A minibinder against a histidine kinase

We began with a 65-residue minibinder that sat with its first strand paired along a strand of its target, a histidine kinase, and the face of its sheet against the neighboring helices. Every structure and every effect on binding described here came from a prediction model, so take them as plausible estimates and not as measurements.

The target: MNAATLEEATEIGGVITDPQPVDFHRLGLAGCIDRLTAPLRRQGACVHWETPHHGLEISASCATLLYKSAQIALSNTFKHAHATDVTVRLSPVFHGIRLTVADNGTGFGSQSGNPSGQGEALGPANADGGRPGLGIISAAVQEAGGTVAIDSDPGSGTAVTITIPLD

The starting design: DERLFFFFGYEDDDWVYIFYFREGDNRDYFVQYGDRRTGELREPRQLSREEFERLRRRLERLRRR

A model of the two together, with the target as the first chain:
Amino acid sequence: MNAATLEEATEIGGVITDPQPVDFHRLGLAGCIDRLTAPLRRQGACVHWETPHHGLEISASCATLLYKSAQIALSNTFKHAHATDVTVRLSPVFHGIRLTVADNGTGFGSQSGNPSGQGEALGPANADGGRPGLGIISAAVQEAGGTVAIDSDPGSGTAVTITIPLD
Amino acid sequence: DERLFFFFGYEDDDWVYIFYFREGDNRDYFVQYGDRRTGELREPRQLSREEFERLRRRLERLRRR
Repeated sequence: MNAATLEEATEIGGVITDPQPVDFHRLGLAGCIDRLTAPLRRQGACVHWETPHHGLEISASCATLLYKSAQIALSNTFKHAHATDVTVRLSPVFHGIRLTVADNGTGFGSQSGNPSGQGEALGPANADGGRPGLGIISAAVQEAGGTVAIDSDPGSGTAVTITIPLD
Repeated sequence: DERLFFFFGYEDDDWVYIFYFREGDNRDYFVQYGDRRTGELREPRQLSREEFERLRRRLERLRRR
């Protein structure tokens, strides 16, 4: 087995998957999310971290929710092809933390459905195993008291913004 | 309860991310650098507590600018 192939995240069935367990102890939140960017970097995309100068402490459950949200957002970016730039931003907001994953790809909003704001029609996936994960993370984020915003138009790329309160 | 502390900062052409994950009394301190121009994030390096605190204070001074 090739150690390099096993050590890096890969796209499997529409979802970027890291073969190594999530390890906030060794990698922190940003490091774990950065591992999910490997398939995009292999496609030639530049991944930019745009994080304001700040310090913050969050619960492990909040970190996990942000990680899973990034996983789904980055997977959607990977599927849109031709993005040359992807931005990941972690920032403080009033009583909260915000994650933004933005790309300059083709976006979506084809003739086939709801181009933005709707999780049920974000792709050819069905309602269950192939359903766009953004609906699932929206439910989990709402359970935590947060919000999910998705902005995607053809030719304008896609931005997914997740905000979670920290109180 | 398990908590993750992190601090993001910038120093010259480097994105600087320091963090520790607290589980009880155990915490290991890390720094991870990234190149702001290319977006490349380097492997985390473990720090002693003293190194971590010196770097945190330095990054906080840079924030004031």

Binder residues E2, L4, F6 and F8 made backbone hydrogen bonds with target residues A60, I58, L56 and H54, respectively. From the binder's second strand, Y17, F19 and F21 lay over the target's stretch from F24 to A30. Binder R3 and R22 formed salt bridges with target E57, while a binder loop reached toward target D34 and R41. Each trial made its mutations on the best design so far.

1. The first trial was R22N+F30W. Binder R22 had formed a salt bridge with target E57, and F30, on the third strand, had rested against target R26. The pair was predicted to destabilize the complex severely, and the binder could no longer be placed reliably. Losing the charge pair or fitting in a larger ring could have been responsible, but the two effects were not separated.

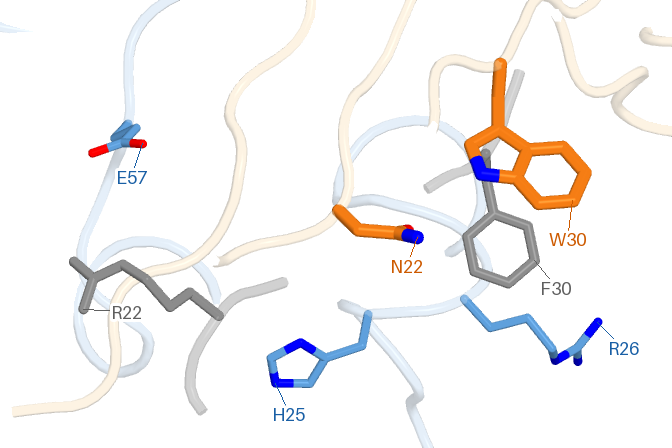
F30W and R22N are shown near target H25, R26 and E57, with old side chains in gray, new ones in orange and target residues in blue. Dashes in these pictures mark polar contacts in a single prediction; the discussion ignores those that don't recur across predictions.

2. Next came F19D+R63Y. On the binder's second strand, F19 had covered target R26, L27 and G28, while R63, near the binder's end, had touched target H53. The modelled interaction got much weaker, leaving no trustworthy pose to inspect. Aspartate is costly to remove from water, so it was plausibly a poor substitute for a ring lying against the target, though R63Y may have contributed.

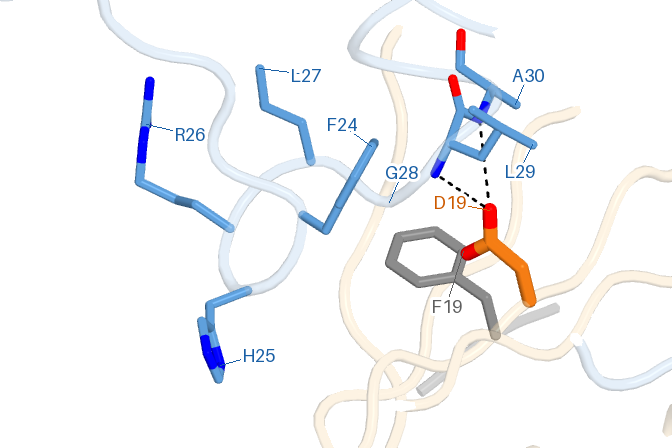
F19D is shown beside the target stretch from F24 to A30.

3. R3V+L4D took us to the first strand. Binder R3 had lain along target E57, I58 and S59, pairing its charge with E57, and L4 had contacted target G28 and L29. This variant was predicted to bind far worse, and its position was uncertain. It probably suffered from removing a salt bridge, putting a charge into a nonpolar contact, or both.

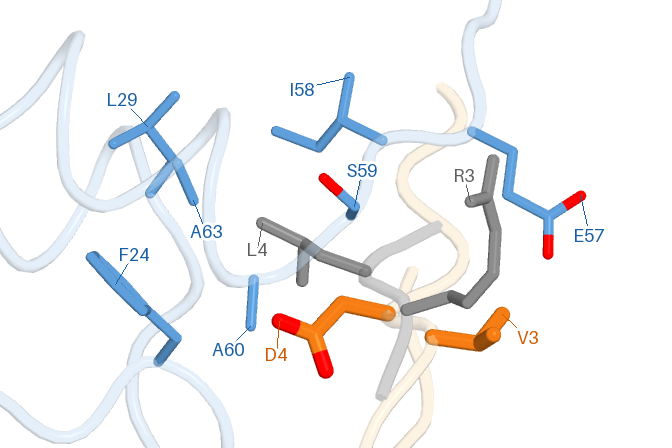
L4D and R3V are shown with target L29, E57, I58 and S59.

4. In F19S+E40Y, the binder residues changed were F19, over target R26 to G28, and E40, a loop residue that had only grazed target R41. The mutations were predicted to impair binding greatly, and no dependable arrangement emerged. Since E40 had made so little contact, the likelier cause was serine's inability to cover the surface beneath the ring.

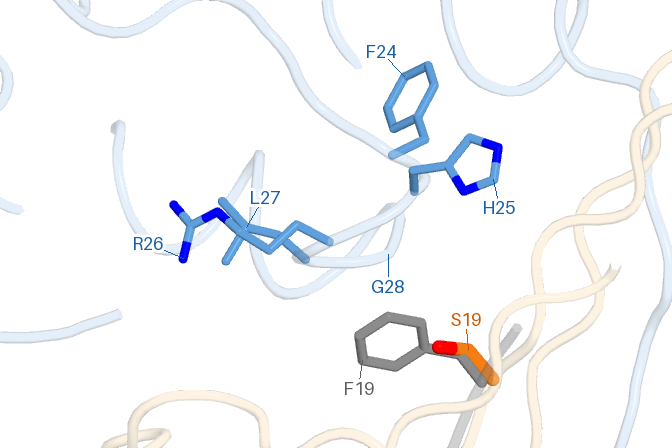
F19S is shown with target F24 through G28.

5. We then came to L4F+F30Y. Binder L4 had sat against target G28 and L29, and binder F30 against target R26. The modelled interaction got weaker. F4 kept its backbone bond to target I58 but lost the leucine's packing, and Y30 only brushed target H25 and R26. Binder F8 also lost its packing against target H54, as did binder F21 against target F24. A ring at position 4 may have been too bulky for the sheet to settle closely.

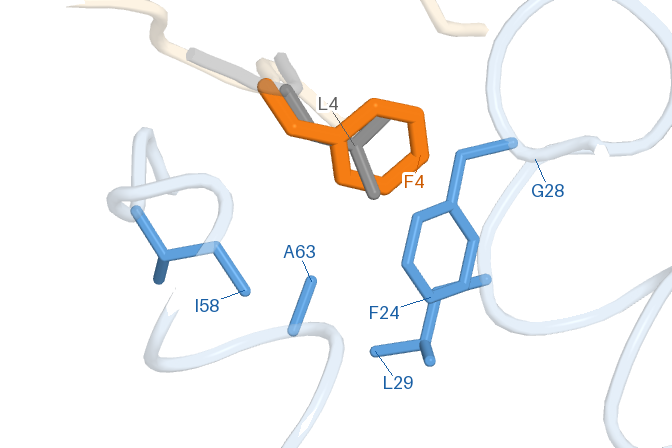
L4F is shown among target F24, G28, L29, I58 and A63.

6. This trial combined E2V+F6E. Binder E2 had bonded through its backbone to target A60, and F6 had nestled among target H54, L56, I58 and I97. The combination was predicted to destabilize the complex. Both positions kept their backbone bonds, and V2 added packing against A60, but E6 touched target L29 in place of the ring's partners. Binder F7 and L59 also lost contacts with target H53. The largely hydrophobic site around position 6 probably accommodated a carboxylate poorly.

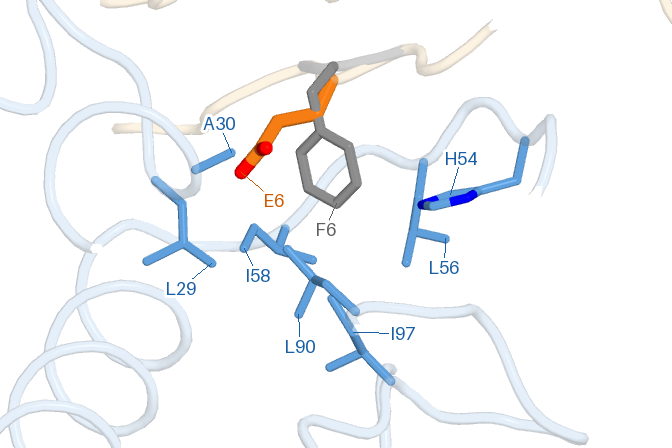
F6E is shown with target L29, H54, L56, I58 and I97.

7. E2L+F5K changed binder E2, the backbone partner of target A60, and F5, which had leaned on target L56 and E57. Binding was predicted to be much worse, with no reliable placement. You might have expected lysine to benefit from the nearby E57, but any such attraction was apparently insufficient. Perhaps the ring had supported the strand pairing, although a cost from E2L could not be excluded.

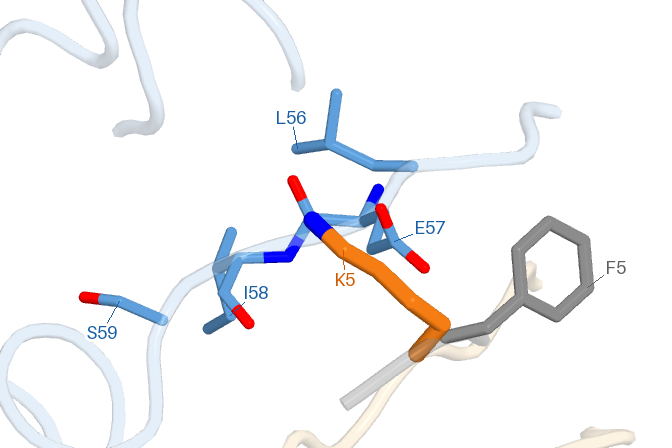
F5K is shown near target L56 through S59, with the variant laid onto the earlier design's pose.

8. F19L+L41N replaced the binder ring over target R26, L27 and G28, along with the loop leucine that had touched target D34. The modelled interaction became far weaker, and the new contacts could not be read with confidence. Leucine kept position 19 hydrophobic, so a flat shape may have mattered there. Equally, the polar asparagine may have unsettled the loop.

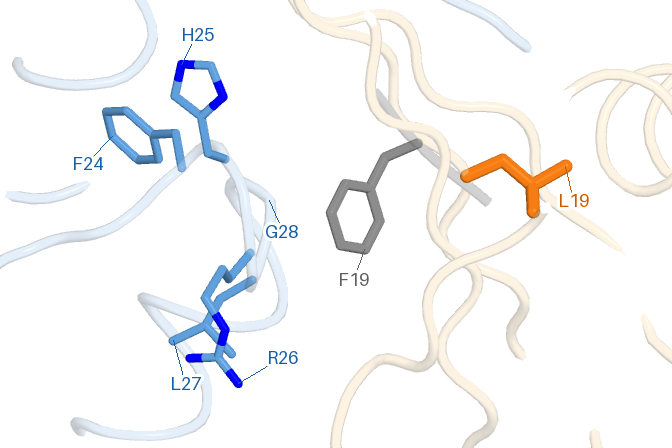
F19L is shown alongside target F24 through G28.

9. Y17F+F19Y moved a hydroxyl from one second-strand ring to another. Binder Y17 had contacted target G28 and A30 and hydrogen-bonded to the backbone of L29 and A30, while F19 had covered target R26 to G28. The swap was predicted to destabilize the complex greatly, and it left the pose unresolved. Possible reasons were the loss of the hydrogen-bonding group at 17 and a lack of room or partners for the new one at 19.

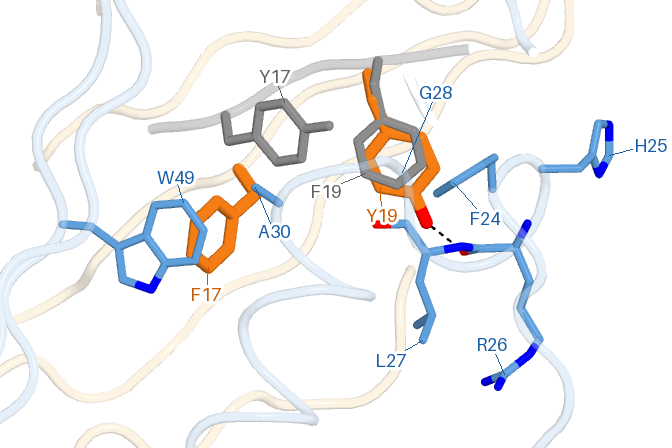
F19Y and Y17F are shown with target R26, L27, G28 and A30.

10. With F21E+R63E, two glutamates entered the binder. F21 had touched target F24, H25 and A60, and R63 had touched target H53. The variant was predicted to bind worse. E63 still reached H53, whereas E21 retained only H25. That pointed to lost nonpolar packing at position 21, although the charge reversal at 63 could also have counted.

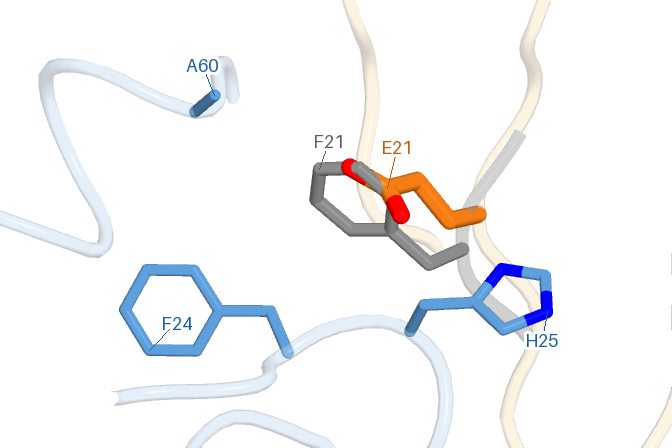
F21E is shown with target F24, H25 and A60.

11. Q32H+E40R changed binder Q32, which had skimmed target L27 and G31 from the third strand, and E40, which had grazed target R41. The pair was predicted to stabilize the complex, and it was carried forward as the best design so far. H32 made a hydrogen bond to the backbone of L27, and R40 lay against R41 despite their like charges. The new bond and packing presumably outweighed any repulsion, but neither mutation was tested alone.

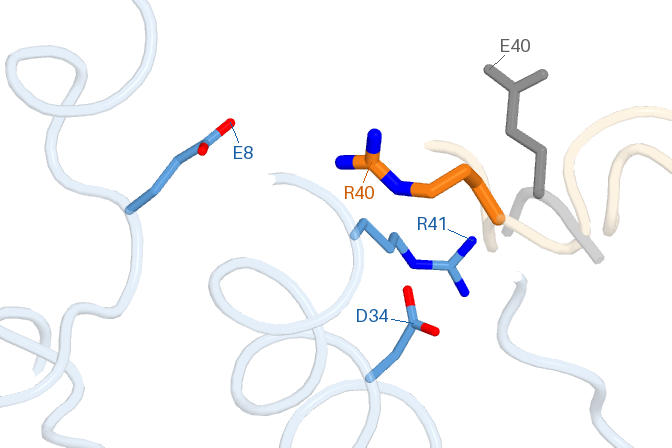
E40R is shown with target E8, D34 and R41.

12. On that background came F8Q+G9L. Binder F8 now rested on target T51 and shared a backbone bond with H54, while G9 made only glancing contact with target H53. The mutations were predicted to impair binding severely, and no credible pose remained. Glutamine may have failed to replace the ring's packing, or leucine may have crowded a place where glycine had fitted.

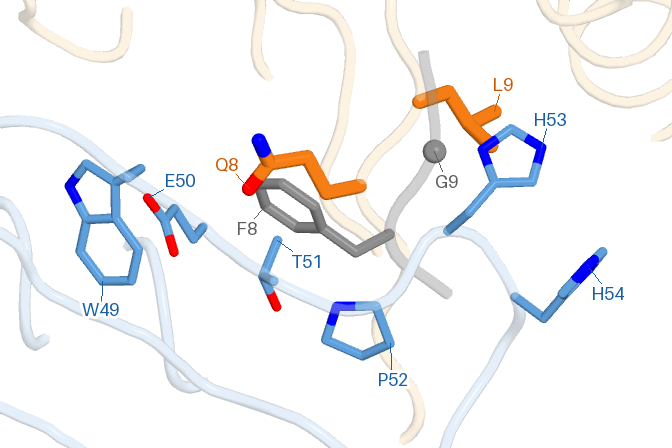
F8Q and G9L are shown along target W49 through H54.

13. L4I+R63T altered binder L4, against target G28 and L29, and R63, against target H53. The modelled interaction got weaker. I4 kept its backbone bond to target I58 but shifted its packing to F24, and T63 scarcely reached H53. Binder Y20 gained a hydrogen bond to target E57, but F6 and F8 lost contacts with target H54, including the backbone bond, and F21 left target A60. Isoleucine branches closer to the backbone than leucine, which may have shifted the strand.

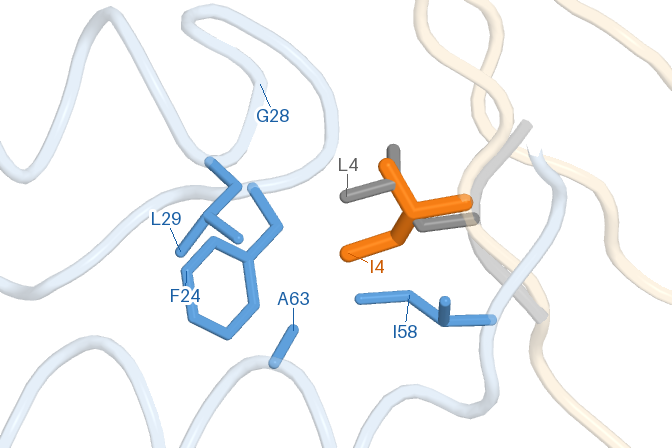
L4I is shown with target F24, G28, L29 and I58.

14. In F6V+R22E, the binder exchanged the ring among target H54, L56, I58 and I97 and an arginine paired with target E57. This was predicted to destabilize the complex. V6 kept its backbone bond but reached only target L29 and L56, and E22 put a negative charge near E57. Binder L4 and Y20 gained contacts, while F21 and F30 lost some. An underfilled hydrophobic site and charge repulsion were both reasonable explanations.

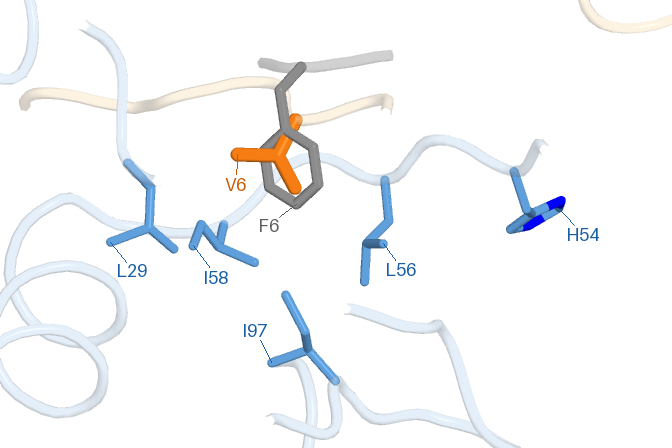
F6V is shown among target L29, H54, L56, I58 and I97.

15. L4I+F8D revisited binder L4, on target G28 and L29, and F8, on target T51 and backbone-bonded to H54. The variant was predicted to bind far worse. I4 again moved to target F24. D8 touched T51 and hydrogen-bonded to it and to the backbone of target H53, but the H54 bond was gone, as was binder Y17's bond to target L29. New polar contacts, including binder E43 with target R26, did not compensate. The larger drop than in trial 13 suggested a cost from aspartate at 8.

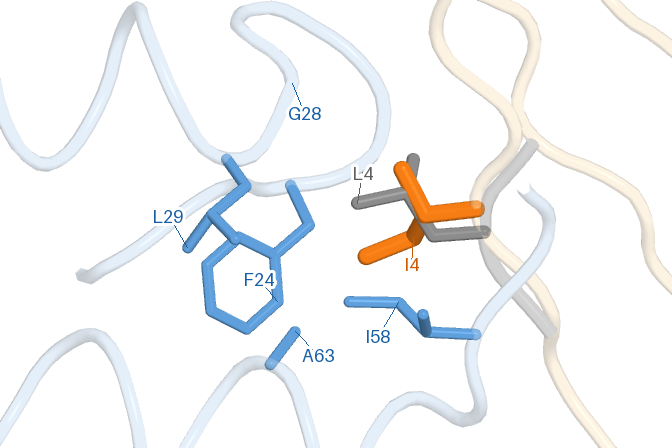
L4I is shown beside target F24, G28, L29, I58 and A63.

16. W15R+F21Y brought us back to the second strand, where binder W15 had rested on target W49, and F21 on target F24, H25 and A60. The modelled interaction got stronger, and both mutations joined the best design so far. R15 hydrogen-bonded to the backbone of W49, and Y21 kept the old ring's partners. Binder Y10 and Y17 gained hydrogen bonds to target T51, although Y17 gave up its bonds to target L29 and A30, and F6 left target H54. The rearranged polar contacts may have supplied the gain, which belonged to the pair.

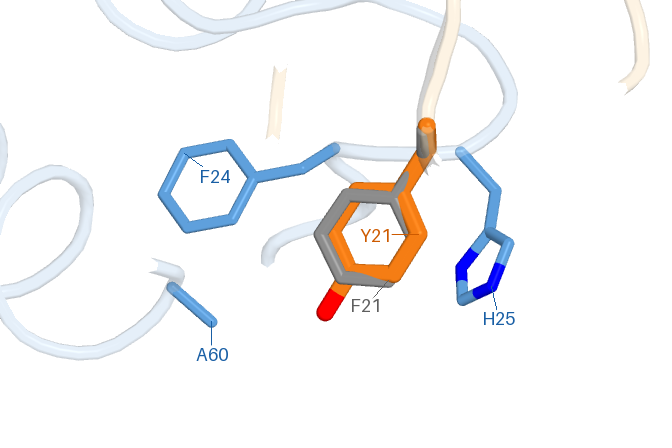
F21Y is shown with target F24, H25 and A60.

17. F7Q+Y17F was made on that design. Binder F7 had lain across target H53, H54 and G55, while Y17 had touched target A30 and T51 and hydrogen-bonded to T51. The pair was predicted to impair binding greatly. Q7 lost H53, and F17 kept only A30. Binder F8 also came away from target H54, and Y10 lost its bond to the backbone of T51, suggesting that this whole end of the strand pairing had loosened.

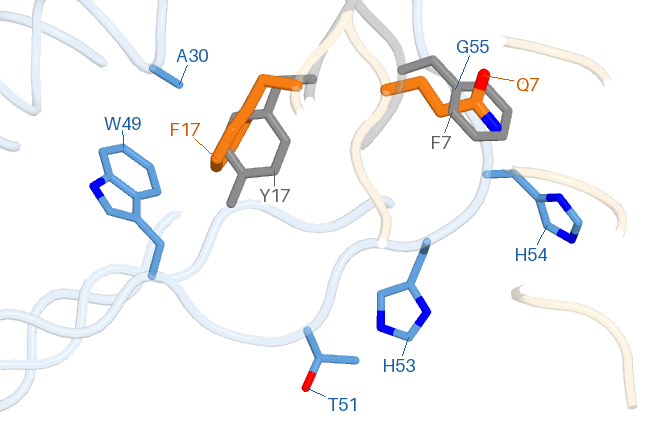
F7Q and Y17F are shown with target A30, T51, H53, H54 and G55.

18. F7Q+F8S changed neighboring binder rings. F7 had covered target H53 to G55, and F8 had contacted target A30, T51, H54 and L90. The modelled interaction got much weaker, and the binder had no well-defined position. The polar replacements probably removed too much of the packing that supported the paired strands.

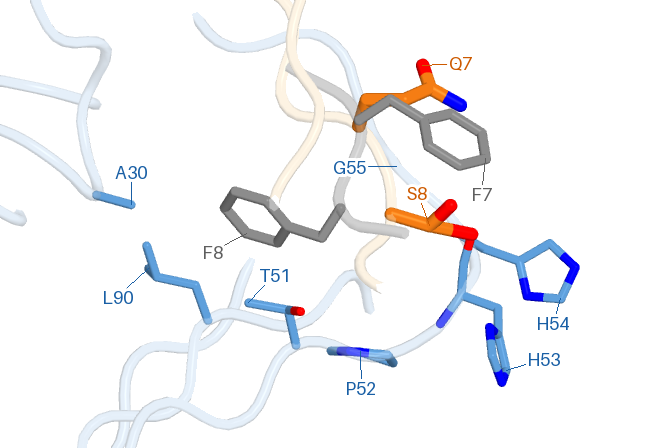
F8S and F7Q are shown with target A30, T51, H53, H54, G55 and L90.

The best design overall was therefore the one from trial 16, carrying W15R+F21Y+Q32H+E40R. It was predicted to bind far better than the starting design, and its interface was modelled with confidence.

The final design: DERLFFFFGYEDDDRVYIFYYREGDNRDYFVHYGDRRTGRLREPRQLSREEFERLRRRLERLRRR

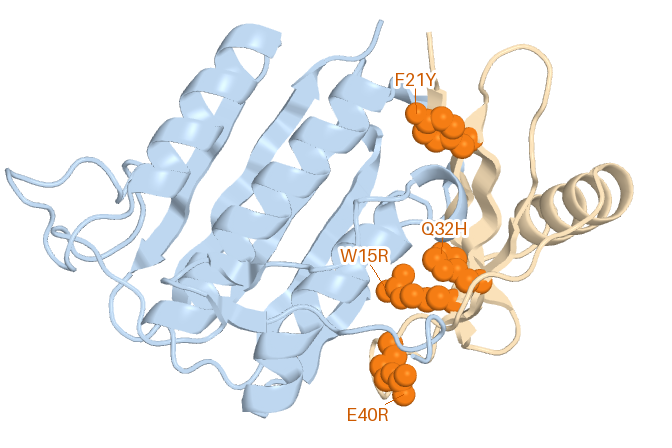
The whole final complex is shown with the target in pale blue, the binder in pale orange and the side chains that differ from the start as orange spheres.

So what did this target want from a binder? Mutations came in pairs, so each positional preference was an inference. Above all, the predictions favored a strand paired with target H54 to A60 and supported by nonpolar side chains: leucine at binder position 4 and phenylalanines at 5 through 8, with F6 reaching target I58 and I97. On the second strand, they favored tyrosine at 17 with its hydroxyl, phenylalanine at 19 and an aromatic ring at 21. Arginines at binder positions 3 and 22 complemented target E57.

The predicted gains came from around that core, with R15 and Y21 together and H32 and R40 together, although H32's hydrogen bond was no longer seen in the final model. The predictions argued against small, polar or charged replacements for the core rings, against reshaping L4 or F19 even conservatively, and against a negative charge facing target E57.